# Engineering a Nanobody Against a Rhizobiaceae Outer Membrane Protein

The target was an outer membrane protein from Rhizobiaceae, or possibly one domain of it.

Target sequence: MKPSNAIPLALLLGAATMPFLGTTDAQAQNRDINQSVFAFGGTMVDADILQASNPFGVTYEDLPIFGLGYQYFPARMGSFRFGLEAGLAGRYGGHPNAEFWGGVVGRYDGFEIGDTVRISPAFTFGISHVTHTQEGRERKNELEGNGDARTLFYLGPELNLSFNAMPDVDFFWRIHHRSGAWGTLGDMHGGSSANVVGVRFNF

Starting nanobody, numbered sequentially: QLQLVESGGGLVQAGGSMRLSCAASRNFSFLEVGWHRQAPGKQRELVAKIRAKSTYYADSVKGRFTISRDNTKNTVYLQMNSLKVEDTAVYYCAAYERRIGQEYWGQGTQVTVSS

Backbone model:
């Protein structure tokens, strides 16, 4: 077992300081990238998760979402990394509300294009809780199911783009999806999705 | 898949200078690259490393050795000045790709500093 990082001080706020937490001398010897922080923004969509995978053909609900998150990757298998993610977001455009989610995350870093660009698919699965369900598709689905969709499954399929010139940074697109798993949680059929883009800083 | 080939080693008098080169078989601009050395009967030790524009030097060589990288030639250099007999060792080039956890080593080049 590799020595774990002491306190995950990356939960501290200052996003501007995270890109400059390159390495201490001890972390200059750390062979693995095993942590990240990220920020994103986007808009909820009137679509299920599969329809949301076409961000150019989906209807946007004018319900913006902005979020921050943290990932910890204690496990590696070749170019795969596995770990935990936690995040929080504000959701706006209707009644403002907060979202918190956490779960497991996997990513694959093995796709390199030329000597300049890397594409890394990733997926987060877990649980999402919101303080209030959002207007539009989410509330409509909640009401149609006579449920309480404040706690749902979280699904976050994601594509990351990274450049060799910025070796500690990812740019990503994620479908930020809350799912009732066909009524198994929150009595909600369907789900609620947002298309988001963001920046990740790895350390 | 990445191969590292060291060159530039040999015999030099104390107080002299020498430059080691490490040629990479492909683009290494995103890698952490460094030099290690192993003197007879001693453990291998990190001498210097470079990642992006950040550099690190062991205390025993700080001010005397300089690491640099030429990405157009896929080559890392170690300029060694004011050489001492204690700098005698086999010098190894090493690279590390943090995103996939892959380590690469060269075969080593002998540096001998005579008094």
């Amino acid at each position: 077992m590799k020595p774990s990082n002491a306190i995950p001080l990356a939960l501290l706020l200052g996003a501007a300081t995270m890109p400059f937490l390159g390495t201490t001398d001890a972390q200059a010897q750390n062979r693995d990238i095993n942590q990240s922080v990220f920020a994103f923004g986007g808009t909820m969509v009137d679509a299920d998760i599969l329809q949301a995978s076409n961000p150019f053909g989906v209807t946007y609900e004018d319900l913006p979402i902005f979020g921050l998150g943290y990932q910890y990757f204690p496990a590696r298998m070749g170019s795969f990394r596995f770990g935990l993610e936690a995040g929080l977001a504000g959701r706006y455009g209707g009644h403002p509300n907060a979202e918190f989610w956490g779960g497991v995350v996997g990513r694959y870093d093995g796709f390199e294009i030329g000597d300049t660009v890397r594409i890394s698919p990733a997926f987060t699965f877990g649980i999402s809780h919101v303080t209030h369900t959002q207007e539009g598709r989410e509330r409509k689905n909640e009401l149609e199911g006579n449920g309480d969709a404040r706690t749902l499954f979280y699904l976050g399929p994601e594509l990351n783009l990274s450049f060799n010139a910025m070796p500690d940074v990812d740019f990503f697109w994620r479908i930020h999806h809350r799912s009732g798993a066909w009524g198994t949680l929150g009595d909600m059929h369907g789900g609620s999705s947002a298309n988001v883009v963001g920046v990740r800083f790895n350390f | 898949q990445l191969q590292l080939v060291e060159s530039g080693g040999g015999l030099v008098q104390a107080g002299g200078s020498m430059r080691l080169s490490c040629a990479a078989s492909r683009n290494f601009s995103f890698l952490e690259v460094g030099w290690h050395r192993q003197a007879p009967g001693k453990q291998r030790e990190l001498v210097a490393k470079i990642r992006a524009k950040s550099t690190y030097y062991a205390d025993s060589v700080k001010g005397r050795f300089t690491i640099s990288r030429d990405n157009t030639k896929n080559t890392v250099y170690l300029q060694m000045n004011s050489l001492k007999v204690e700098d005698t060792a086999v010098y190894y080039c090493a690279a590390y790709e943090r995103r996939i956890g892959q380590e690469y080593w060269g075969q080593g080049t002998q540096v001998t500093v005579s008094s």

All structures and binding effects described here were computed rather than measured.

## 1. Variant E32M/Y96A/I100W

The predicted effect of E32M/Y96A/I100W on binding was unfavorable. In the parent sequence, binder Tyr96 hydrogen-bonded to target Asp32 and the Arg31 backbone, Ile100 rested against target Ser79 and Asp109, and Glu32 grazed target Ala28. Alanine could not make tyrosine's side-chain bonds, but the variant had no reliable pose, and no single replacement could be blamed.

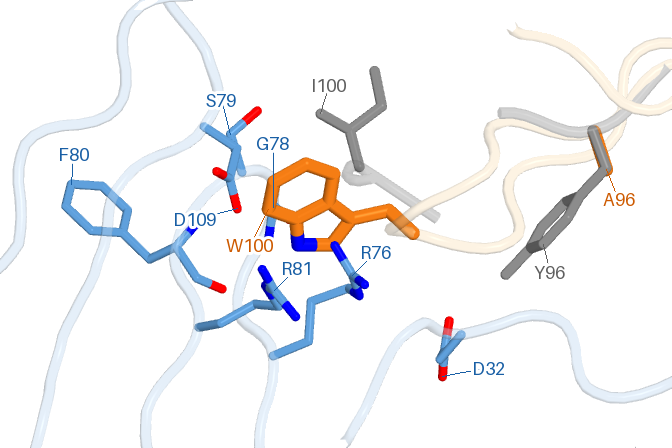
Y96A and I100W are laid onto the parent's pose, with old side chains gray, new ones orange, and target residues, including Asp32, Ser79 and Asp109, blue. In every panel, a dashed line is a polar contact in that particular model; the discussion ignores those that don't recur across predictions.

## 2. Variant R51A

In the model, R51A looked like a step backward. Binder Arg51, in CDR2, only brushed target Asp168, yet the alanine variant could not be placed with confidence. So faint a contact did not explain the loss.

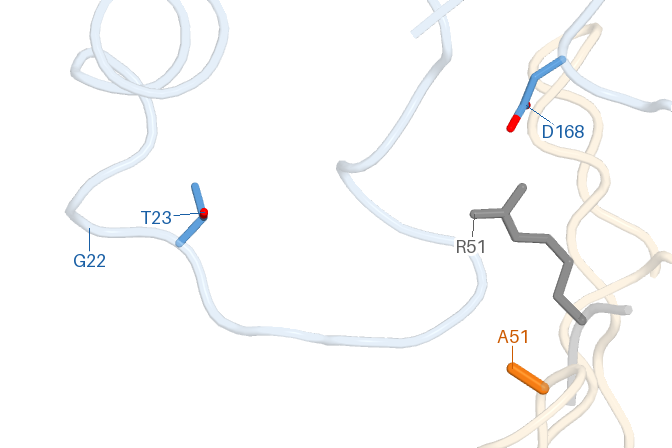
R51A is shown with target Gly22, Thr23 and Asp168.

## 3. Variant Y56R

When Y56R was introduced into the parent sequence, predicted binding held steady. Binder Tyr56, in CDR2, had no stable contact, whereas arginine reached target Gln29. Meanwhile, binder Arg99 lost its hydrogen bond to the backbone of target Val169, perhaps offsetting the gain. Tyrosine was retained.

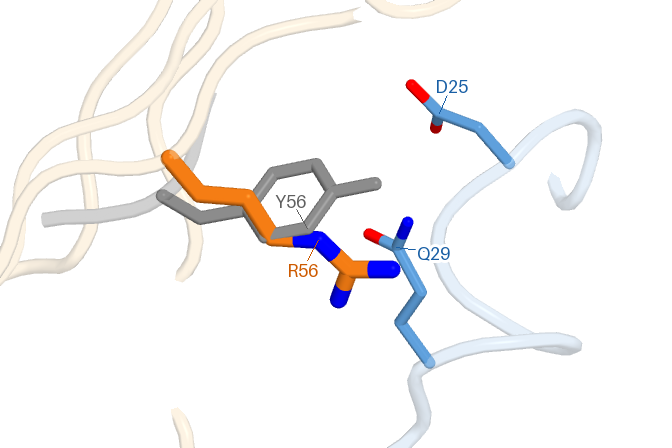
Y56R is shown with target Asp25 and Gln29.

## 4. Variant R99Y

The computed effect of R99Y on binding was negative. Binder Arg99, in CDR3, formed a salt bridge with target Asp170 and hydrogen bonds to the target backbone at Pro167 and Val169. The variant gave no dependable pose, suggesting that in this background a neutral ring could not make up for those interactions.

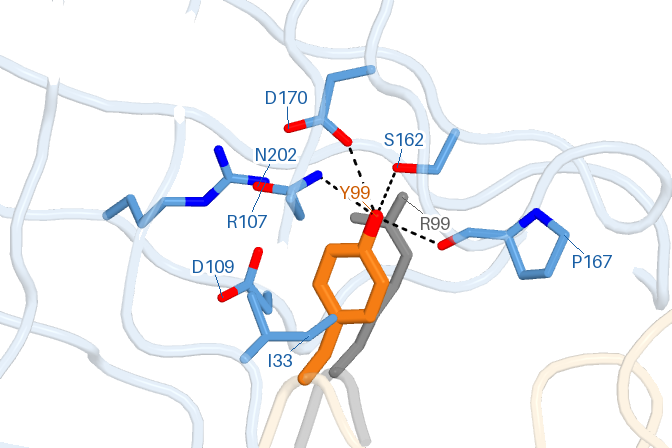
R99Y is shown with target Arg107, Pro167 and Asp170.

## 5. Variant R99E

The prediction for R99E was unfavorable. Binder Arg99 lay near target Arg107 and Arg118, so reversing its charge might have relieved repulsion. However, glutamate would also have faced target Asp170, probably turning an attraction into a repulsion. No trustworthy pose was available to confirm this.

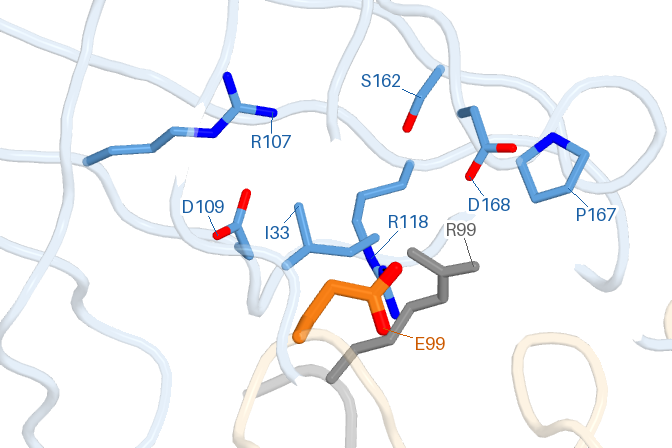
R99E is shown with target Arg107, Arg118 and Asp168.

## 6. Variant Y96H

Y96H looked like an improvement in modelled binding and entered the parent sequence. The smaller CDR3 ring kept the hydrogen bond to target Asp32 but gave up the contacts with target Arg31, and the pose shifted. In CDR1, binder Ser29 gained a hydrogen bond to the backbone of target Asp115, while Phe30 settled against target Thr116 and Val117.

These gains apparently outweighed the losses in CDR3, where binder Arg98, Arg99 and Ile100 released target Asp168, Val169 and Asp109, respectively. The benefit may therefore have arisen in a different loop from the replacement itself.

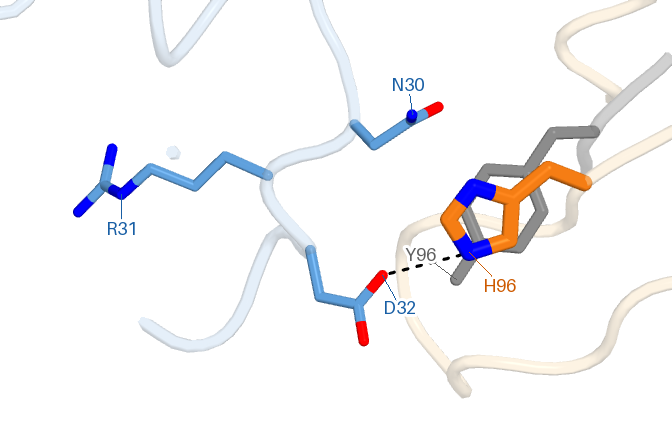
Y96H is shown with target Asn30, Arg31 and Asp32.

## 7. Variant R99Y with His96

When R99Y was introduced into the new parent sequence, predicted binding declined. Tyrosine lay against target Ile33, Asp109 and Arg118 and hydrogen-bonded to Asp170 and Asn202, while binder Arg98 regained its salt bridge with target Asp168. However, the salt bridge to target Asp170 disappeared, as did binder Ser29's bond to target Asp115 and Ile100's contact with target Arg81. Those losses may have cost more than the new contacts supplied.

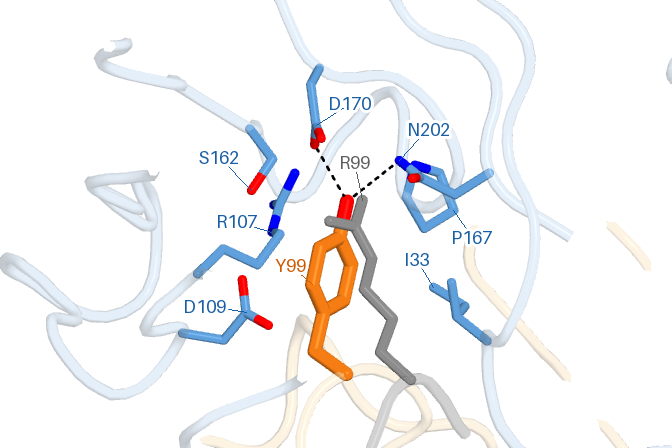
R99Y is shown with target Ile33, Asp109, Asp170 and Asn202.

## 8. Variant Y56W

The predicted effect of Y56W was neutral, and it was not carried forward. Binder Tyr56 now skimmed target Gln29, and tryptophan found no lasting partner. Together with Y56R, this suggested a tolerant position at the rim of the interface.

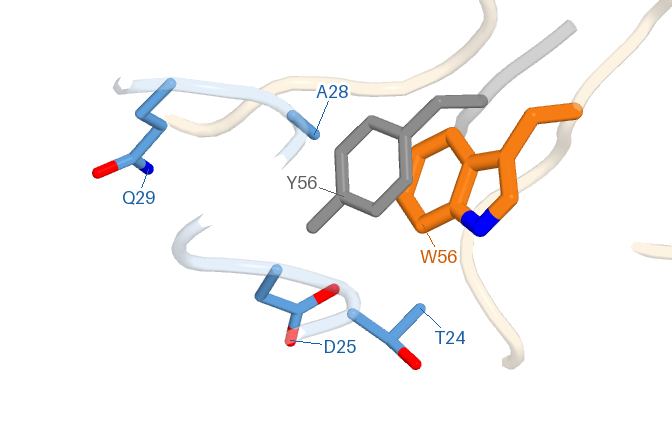
Y56W is shown with target Thr24, Asp25, Ala28 and Gln29.

## 9. Variant R99H

The prediction for R99H was strongly unfavorable. Binder Arg99 had lain along target Ile33 and Arg81 while reaching Asp170 and the Pro167 backbone. Histidine, shorter and mostly uncharged, probably could not span these partners, although its pose remained unresolved.

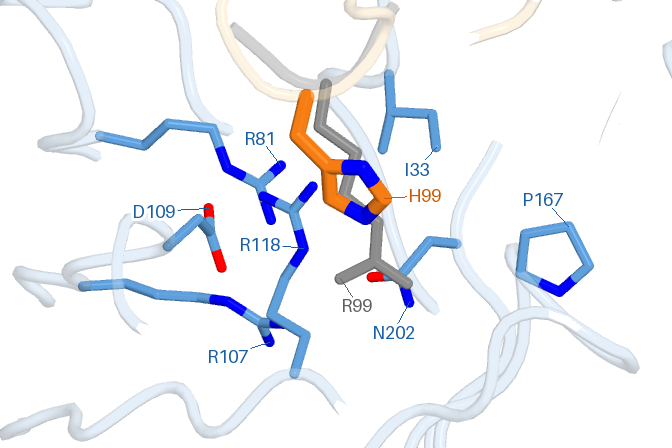
R99H is shown with target Ile33, Arg81 and Pro167.

## 10. Variant F30L/K49R/R51Y

F30L/K49R/R51Y looked like a setback for computed binding. Binder Phe30 had nestled against target residues 116–118 and 162–164, Lys49 had bonded to the backbone of target Gln29, and Arg51 had by now formed a salt bridge with target Asp168. Leucine may have covered less surface than the aromatic ring, but with simultaneous replacements and no convincing pose, the cause remained open.

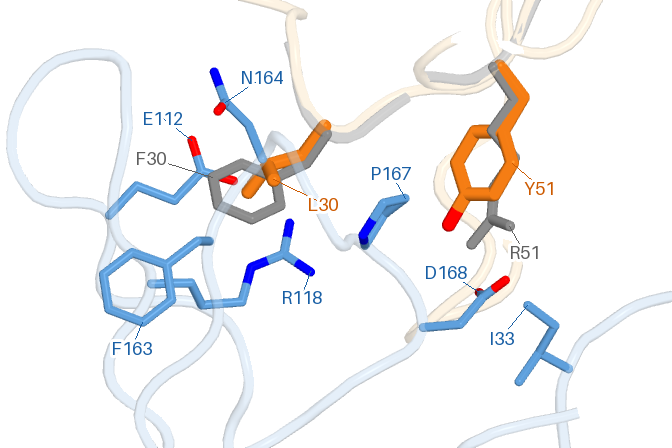
F30L and R51Y are laid onto the parent's pose beside target Arg118, Phe163, Asn164 and Asp168.

## 11. Variant I100L

When I100L was introduced, predicted binding improved, and leucine joined the parent sequence. Both isomers contacted target Ser79 and Arg81 from CDR3, and binder Arg99 lost a backbone hydrogen bond to target Arg81. The contacts did not account for the gain, though leucine, which branches farther from the backbone, may have fitted more comfortably.

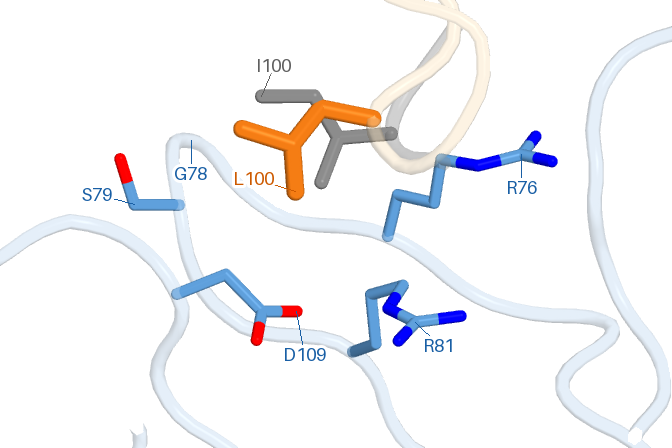
I100L is shown with target Ser79 and Arg81.

## 12. Variant R51Y/E97N/R99Y

The computed effect of R51Y/E97N/R99Y was positive, and all three replacements were carried forward. Binder Tyr51 exchanged a salt bridge with target Asp168 for a hydrogen bond and packing, while staying against target Pro167. Binder Asn97 merely grazed target Asp32, giving up glutamate's salt bridge with target Arg118 but also its like-charge encounter with Glu112.

Binder Tyr99 fitted against target Ile33, Arg81, Asp168 and Asn202, hydrogen-bonding to Asp168 and the Pro167 backbone. It sacrificed the bridge to target Asp170 but removed a positive charge from among target Arg81, Arg107 and Arg118. Binder Phe30 also gained contact with target Pro167.

R99Y had twice fared worse alone, so its value seemed to depend on context. Neutralizing binder positions 97 and 99 together may have suited this surface of mixed charge, but no variant isolated the cause.

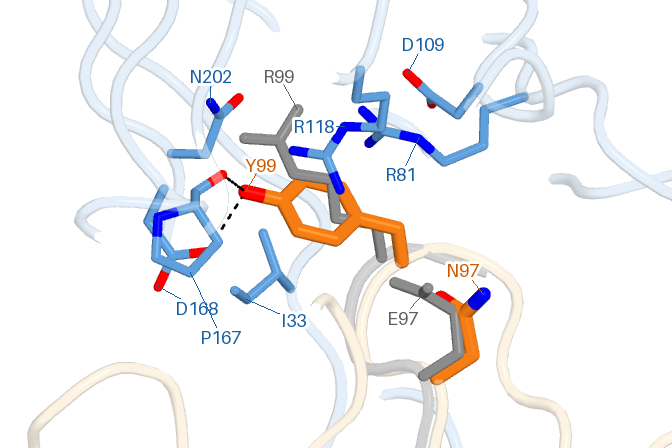
R99Y and E97N are shown with target Ile33, Arg81, Arg118 and Asp168.

## 13. Variant F30E/H96K/R98V

The prediction for F30E/H96K/R98V was sharply unfavorable, and no credible pose emerged. Glutamate put a negative charge where binder Phe30 had packed extensively, beside target Glu112. The other replacements endangered binder His96's bond to target Asp32 and removed the charge that paired Arg98 with target Asp168. Any of these could have contributed.

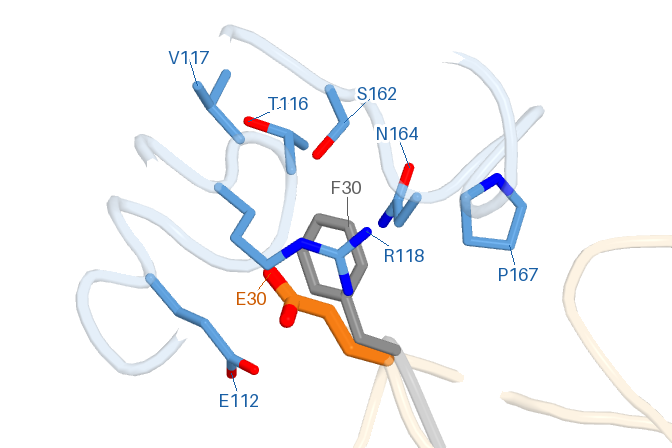
F30E is laid onto the parent's pose beside target Glu112, Val117 and Pro167.

## 14. Variant S29T/Y99H/L100F

In the model, S29T/Y99H/L100F looked like a large step backward. Binder Ser29 had contacted target Asp115 and Asn164, Tyr99 had bonded to target Pro167 and Asp168, and Leu100 had leaned on target Ser79 and Arg81. The variant could not be positioned reliably. Histidine at 99 was a plausible cause, given variant 9, but added bulk at 29 or 100 could also have interfered.

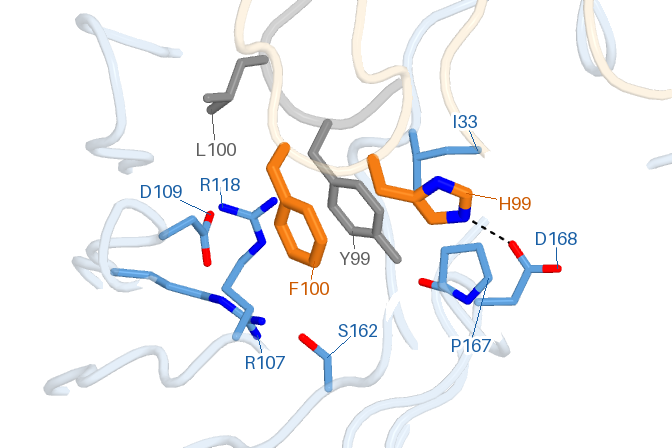
Y99H and L100F are shown with target Ile33, Asp109, Pro167 and Asp168.

## 15. Variant N27Y

When N27Y was introduced into the parent sequence, predicted binding was essentially unchanged, and asparagine stayed. In CDR1, tyrosine traded a hydrogen bond to target Glu112 for packing against Gly114, while still touching Asp115. Binder Tyr99 also lost its packing against target Asp168. The exchanges appeared to balance.

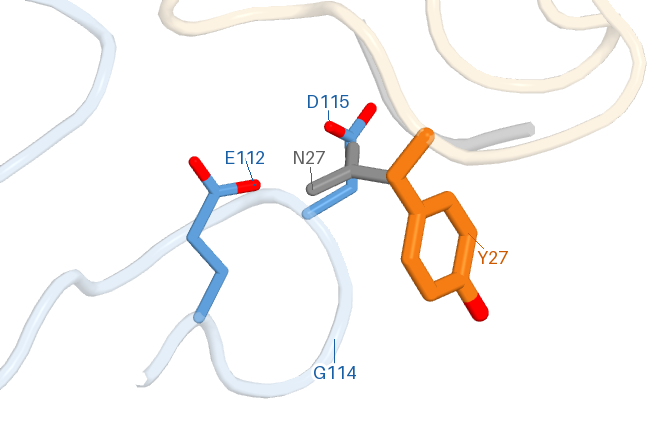
N27Y is shown with target Glu112, Gly114 and Asp115.

## The final design and what the target favored

Variant 12 was the best design. It carried R51Y/Y96H/E97N/R99Y/I100L and was predicted to bind far better than the starting nanobody, with a confidently modelled interface.

Final sequence: QLQLVESGGGLVQAGGSMRLSCAASRNFSFLEVGWHRQAPGKQRELVAKIYAKSTYYADSVKGRFTISRDNTKNTVYLQMNSLKVEDTAVYYCAAHNRYLGQEYWGQGTQVTVSS

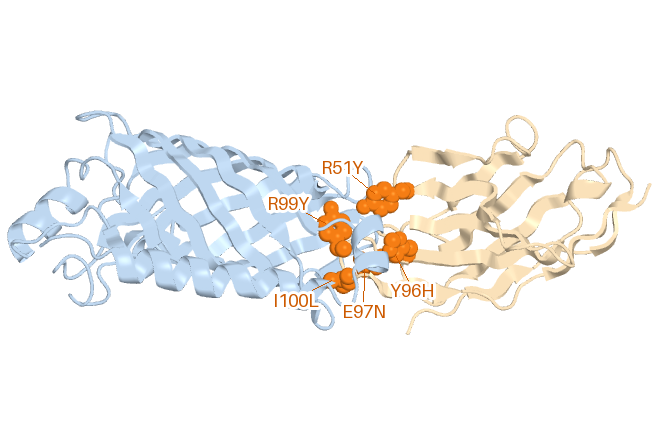
The final complex is shown with the target pale blue, the binder pale orange, and side chains that differ from the start as orange spheres.

The predictions favored an interface carried by binder CDR3 and supported by aromatic rings in the other loops. In CDR3, they preferred histidine at 96 facing target Asp32 and leucine at 100 against target Ser79 and Arg81. Tyrosines at binder positions 51 and 99, packing and hydrogen-bonding around target Pro167 and Asp168, were favored as a set with neutral Asn97.

The modelled interface also drew on binder Phe30 for broad packing, Ser29 for a hydrogen bond to the target backbone, and Arg98 and Glu103 for salt bridges with target Asp168 and Arg31, although none was tested alone. Binder positions 27 and 56 tolerated the replacements tried without benefit.

The predictions argued against alanine at 51, glutamate or histidine at 99, and R99Y alone in the backgrounds tested. More tentatively, they discouraged replacing the aromatic ring at 30.